# Changes to a minibinder against a putative pre-16S rRNA nuclease

The target was a putative pre-16S rRNA nuclease from Branchiibius.

Target sequence: MSAARIGIDVGAARVGVAVTDPDGLVVLPLTTLQRDATNDTDISQVADLVAQREAVAVIVGLPLNLDGSDSASTQAARDWATRLSQLIGATPVHLVDERLTTVSAYRDLRDGGKNARQARDFIDQQSAALILQNALDTERATGRPAGVRVGGRKPRHRRKRDDVAKG

Starting binder: QNEIFEEERIQNAVNAAQVIRAILEGADEDDDADRAILRVAIRVLRDELRKLTPAQRRRFLRQLAEALQ

All structures and binding outcomes here were computed, and none was measured.

## The second helix

The first mutant changed binder isoleucine 37 to alanine, arginine 43 to tryptophan and glutamate 48 to asparagine. Ile37 had rested against the target's Leu109, Ala119 and Ile123, while Arg43 only grazed its Tyr106 and Glu48 its Leu28. The predicted effect on binding, judged against the starting design, was a large reduction. No reliable pose emerged. Alanine may have left a hydrophobic hollow unfilled, but the three changes could not be separated.

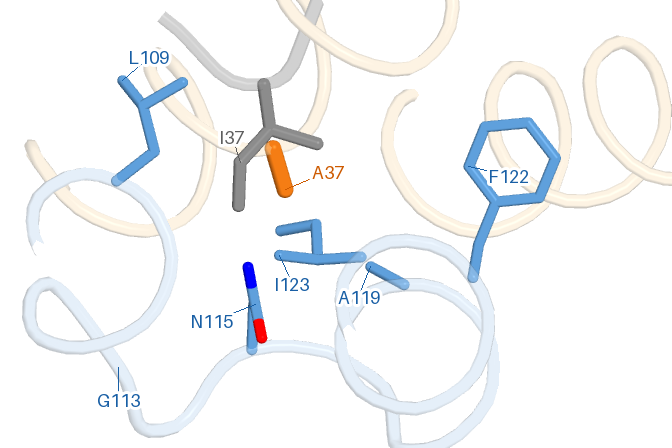
Isoleucine 37 to alanine near target Leu109, Ala119 and Ile123, with the old side chain gray, the new one orange and target residues blue. These views use one predicted model apiece and draw its polar contacts as dashes; the description keeps to bonds found in a majority of the models.

## The first helix

Binder asparagine 15, which brushed target Gln125, went to phenylalanine. Checked in silico, this looked like a severe downgrade. The model could not place the binder with confidence, leaving no contacts to explain why.

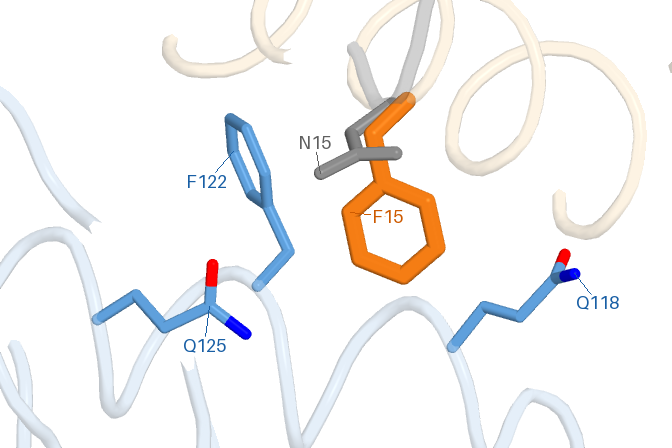
Asparagine 15 to phenylalanine, laid onto the earlier pose, by target Gln118, Phe122 and Gln125.

Next, binder phenylalanine 5 went to tryptophan and valine 19 to serine. Phe5 had lain across the target's Val19, Thr20, Asp21, Val26 and Leu28, and the binder's valine against target Gln118, Ala119 and Phe122. The computed call was unfavorable. Trp5 lost target Val19, while Ser19 kept Phe122 and hydrogen-bonded to the Gln118 backbone but lost Ala119. The polar bond perhaps did not repay the lost nonpolar packing.

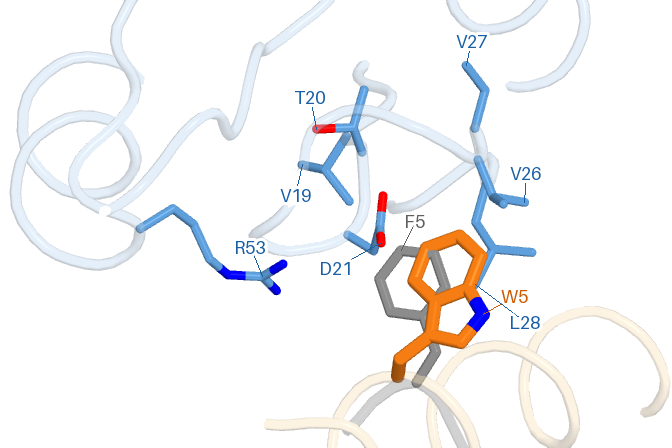
Phenylalanine 5 to tryptophan among target Val19, Thr20, Asp21, Val26 and Leu28.

Binder glutamate 8, the salt-bridge partner of target Arg53, went to tyrosine. Predicted affinity was compromised. Tyr8 lay against target Leu28 and Leu30 and hydrogen-bonded to Arg53, while binder Phe5 slipped off target Thr20. The charge pair was probably worth more than a neutral hydrogen bond and extra packing.

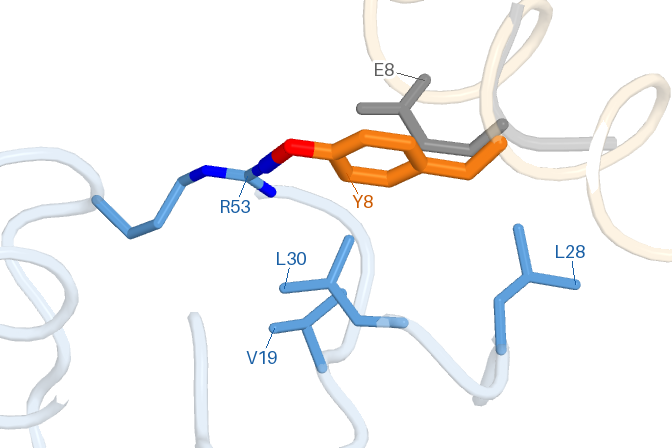
Glutamate 8 to tyrosine beside target Leu28, Leu30 and Arg53.

Another mutant took binder asparagine 15 to glutamine, glycine 26 to glutamate and alanine 27 to glycine. Of these, only Asn15 had a regular approach to the target, lightly at Gln125. The predicted effect on binding was neutral. Gln15 reached target Phe122, Glu26 skimmed Ala116 and Gly27 stayed clear, apparently too little to matter. The starting design remained the incumbent.

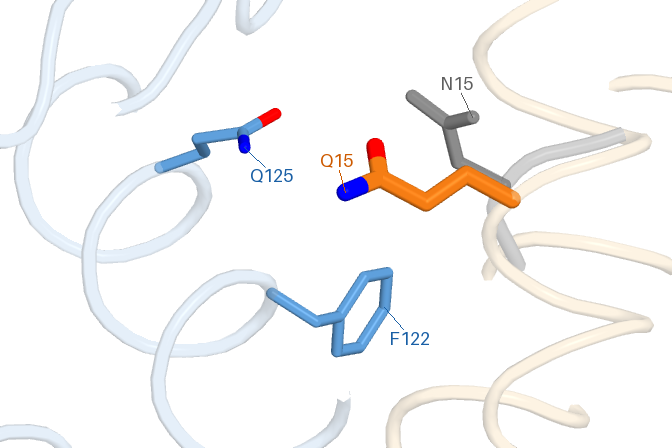
Asparagine 15 to glutamine near target Phe122 and Gln125.

## Around target Leu28 and Phe122

Binder glutamate 48, in glancing contact with target Leu28, went to phenylalanine. In silico this looked like an upgrade, and it became the incumbent. Phe48 made no lasting target contact, but binder Arg9 and Asn12 now settled against Leu28. The benefit may have been indirect, through how the helices sat together.

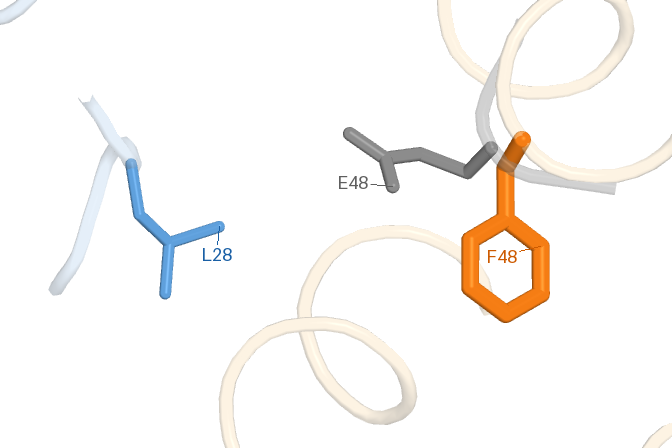
Glutamate 48 to phenylalanine, shown with target Leu28.

On that background, binder phenylalanine 5 went to tyrosine, asparagine 15 to histidine and valine 19 to leucine. Phe5 had covered target Thr20, Asp21, Val26 and Leu28, Asn15 had no steady partner, and Val19 met target Gln118, Ala119 and Phe122. The computed call was strongly unfavorable. Tyr5 lost Thr20, Leu19 lost Gln118 and His15 found nothing. Slightly larger side chains may have fitted poorly at positions 5 and 19, though neither was tested alone.

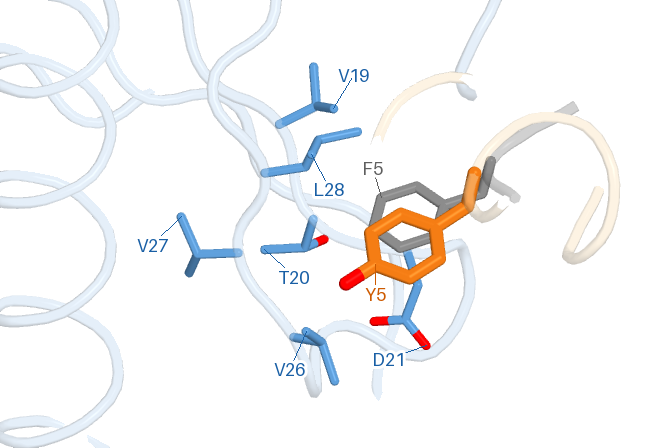
Phenylalanine 5 to tyrosine near target Thr20, Asp21, Val26 and Leu28.

Binder asparagine 12 then went to leucine, valine 19 to tyrosine and alanine 33 to methionine. Asn12 had leaned on target Leu28 and Pro29, Val19 occupied its site by Phe122, and Ala33 was just within reach of Leu109 and Asn115. Modelled affinity was badly compromised, with no dependable pose. Crowding by a tyrosine ring in a valine's space was one plausible cause.

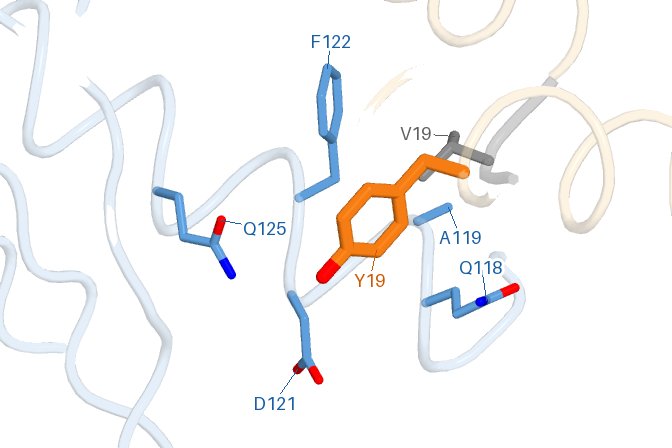
Valine 19 to tyrosine, laid onto the earlier pose, by target Gln118, Ala119 and Phe122.

## The target surface from Tyr106 to Gln126

The next mutant changed binder alanine 33 to lysine and valine 40 to isoleucine. Ala33 had skirted target Leu109 and Asn115, and Val40 sat against Tyr106 and Phe122. The predicted effect on binding was an improvement, and both changes were carried forward. Lys33 lay along Leu109 and hydrogen-bonded to the backbone of target Asp108, while Ile40 kept both aromatic partners. Lysine's reach and isoleucine's extra carbon could each have helped.

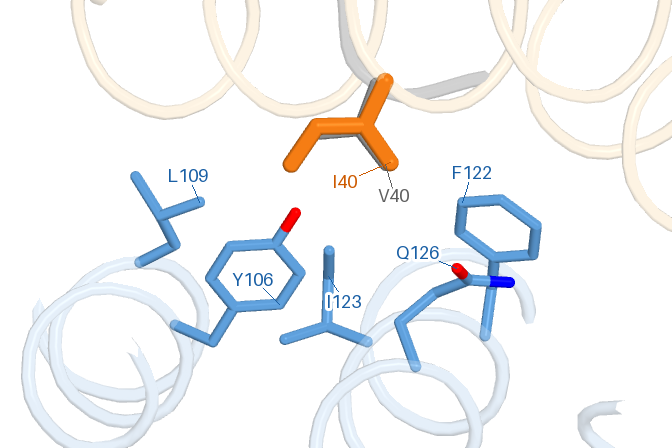
Valine 40 to isoleucine among target Tyr106, Phe122 and Gln126.

Binder isoleucine 4 went to glutamine, asparagine 15 to phenylalanine and aspartate 28 to arginine. Ile4 had grazed target Arg53 and Asn15 target Gln125, while Asp28 had no regular partner. Checked computationally, the mutant looked like an upgrade, and it took over as incumbent. Phe15 spread across target Gln118, Asp121, Phe122 and Gln125, although binder Ala16 left Phe122. Gln4 stayed peripheral and Arg28 made no stable contact. The ring's broad packing was a tempting explanation, but the same change alone had fared very poorly in the starting design, so any benefit evidently depended on context.

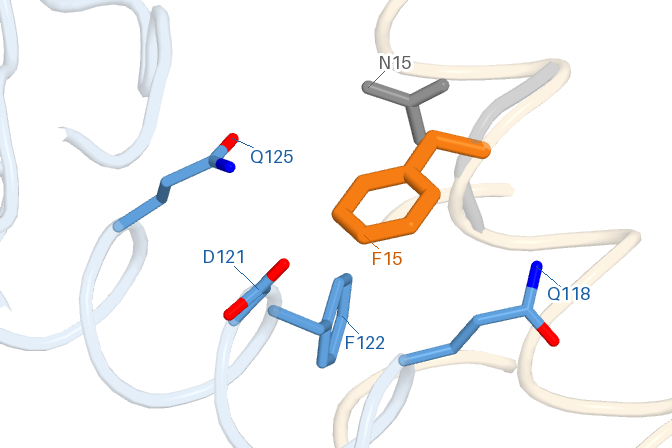
Asparagine 15 to phenylalanine against target Gln118, Asp121, Phe122 and Gln125.

Then binder glutamate 8 went to tyrosine, alanine 27 to proline and lysine 33 to glutamate. Glu8 had touched target Leu30 and paired with Arg53, Ala27 was free of the target, and Lys33 lay on its Leu109. The predicted verdict was strongly unfavorable. Tyr8 held only target Leu28, Pro27 remained out of contact, and Glu33 kept Leu109. The salt bridge was gone again, and a negative charge near target Asp108 and Asp111 may have added to the cost.

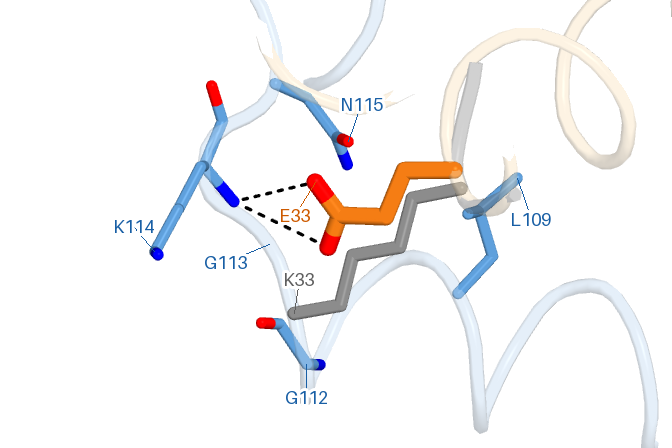
Lysine 33 to glutamate near target Leu109 and Asn115, with the old binder laid onto the new pose.

## The patch around target Val26

Binder phenylalanine 5 went to leucine, phenylalanine 15 to valine and arginine 43 to tyrosine. The rings had covered the target's Val26 and Phe122 patches respectively, and Arg43 brushed its Tyr106. Predicted affinity fell steeply, and no trustworthy pose was found. Shrinking both rings probably removed too much packing surface.

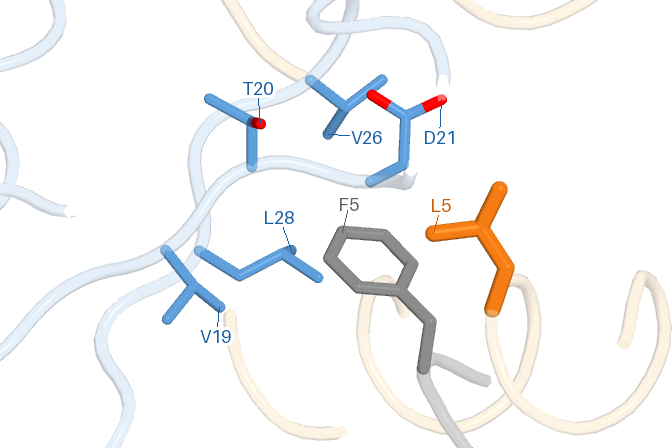
Phenylalanine 5 to leucine near target Thr20, Asp21, Val26 and Leu28.

Binder phenylalanine 5 to leucine was also paired with glutamate 29 to leucine. Phe5 had its usual seat on target Thr20, Asp21, Val26 and Leu28, whereas Glu29 was a loop residue with no steady partner. The computed effect was a large reduction in binding, again without a credible pose. Leu5, common to both mutants, was the likelier cause, perhaps because it lacked the ring's broad, flat face.

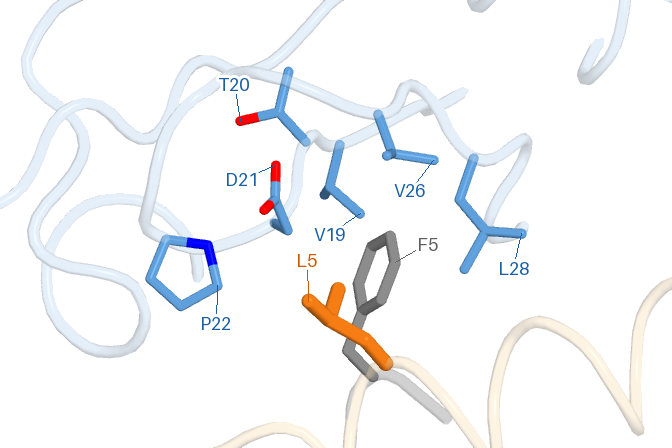
Phenylalanine 5 to leucine, laid onto the earlier pose, by target Thr20, Asp21, Val26 and Leu28.

## Target Pro29, Gln125 and the loop at Asp111

Binder asparagine 12 went to glutamine, glycine 26 to glutamate and alanine 27 to glycine. Asn12 had rested on target Leu28 and Pro29, and the other two had no persistent contacts. In silico this looked like an upgrade, and it became the incumbent. Gln12 kept that packing and added hydrogen bonds to target Gln125 and the backbone of Pro29 and Leu30. Glu26 settled on target Ala116, and Gly27 stayed clear. Nearby, binder Lys33 and Asp34 met target Asp111 and Asn115 respectively, though binder Asp31 also neared the like-charged Asp111. Glutamine's longer reach seemed the best explanation, since the other two changes had appeared in a neutral mutant, albeit on a different background.

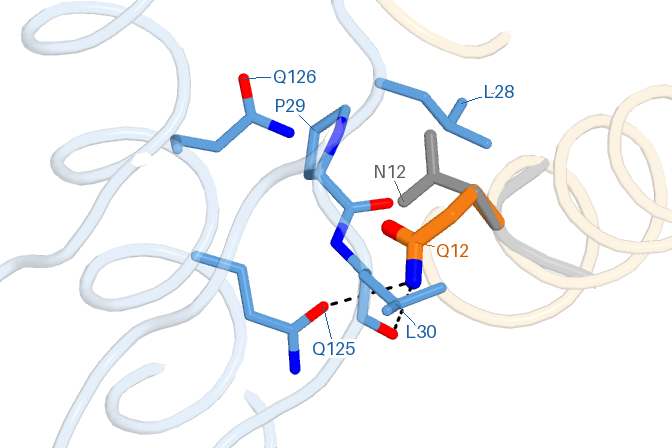
Asparagine 12 to glutamine among target Leu28, Pro29, Leu30 and Gln125.

Next, binder phenylalanine 15 went to leucine, lysine 33 to glycine and aspartate 34 to serine. Phe15 had spanned its patch from target Gln118 to Gln125. Lys33 had lain on target Leu109, hydrogen-bonded to the Asp108 backbone and formed a salt bridge with Asp111, and Asp34 had hydrogen-bonded to target Asn115. The modelled call was unfavorable. Leu15 retained only Gln118 and Phe122, Gly33 and Ser34 hardly reached the target, and binder Ile23 and Glu26 lost their contacts. The shorter side chains probably loosened this whole end of the interface.

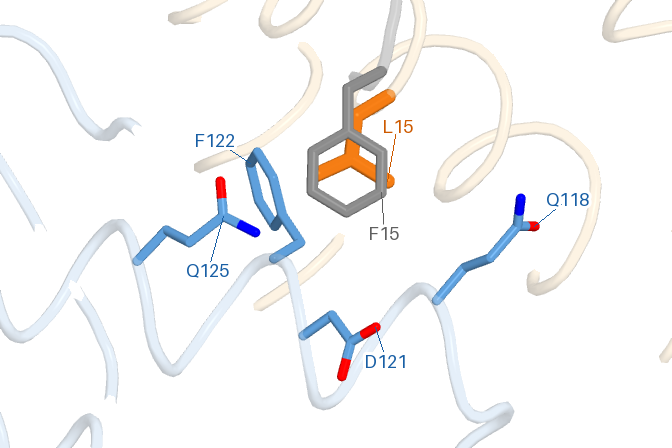
Phenylalanine 15 to leucine near target Gln118, Asp121, Phe122 and Gln125.

Binder phenylalanine 5 went to tyrosine and glutamine 12 to glutamate. Phe5 had occupied the target's Val26 patch, and Gln12 had linked target Gln125 with the Pro29 and Leu30 backbone. Predicted affinity was severely compromised, and the pose was unresolved. Glutamate cannot donate hydrogen bonds as an amide does, which could have broken that network, but Tyr5 had also appeared in an earlier steep decline.

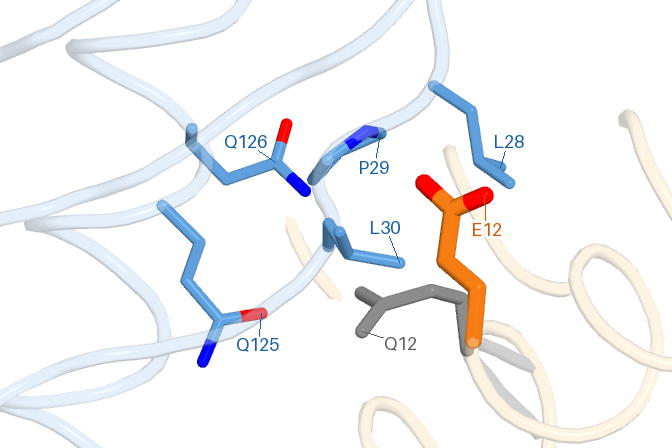
Glutamine 12 to glutamate, laid onto the earlier pose, by target Pro29, Leu30 and Gln125.

## The whole interface

The best design was the mutant that introduced Gln12, and it also carried Gln4, Phe15, Glu26, Gly27, Arg28, Lys33, Ile40 and Phe48. It was predicted to bind far better than the start, with a confidently modelled interface.

Final binder: QNEQFEEERIQQAVFAAQVIRAILEEGREDDDKDRAILRIAIRVLRDFLRKLTPAQRRRFLRQLAEALQ

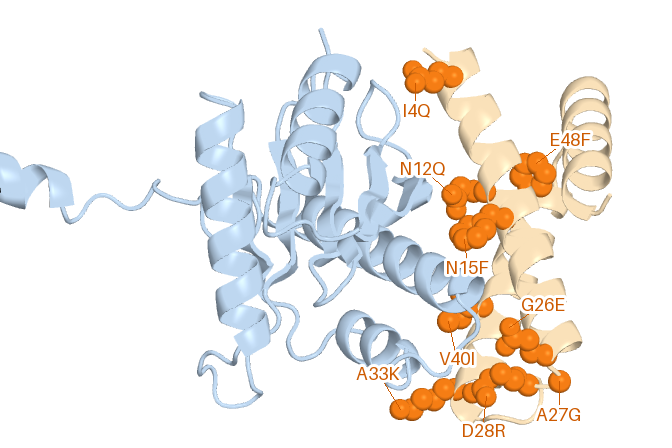
The final complex, with the target pale blue, the binder pale orange and the side chains that differ from the start as orange spheres.

The predictions favored nonpolar cover for target Phe122 and its neighbors, supplied by binder Val19, Ile37, Ile40, Ala41 and, in the later background only, Phe15. On the target's Val26 and Leu28 patch they favored phenylalanine at binder position 5. The preferred polar partners were an acid at position 8 for target Arg53, a long neutral amide at 12 for the target's Pro29 and Leu30 backbone, and a long, positively charged side chain at 33 for target Asp108 and Asp111. Phenylalanine was also favored at 48, despite making no steady contact.

The clearest change to avoid was trading Glu8 for tyrosine. The predictions also ran against replacing Phe5 or Val19, shrinking Phe15, Lys33 or Ile37, and placing an acid at 12 or 33, although each of those warnings came from mutants with several changes.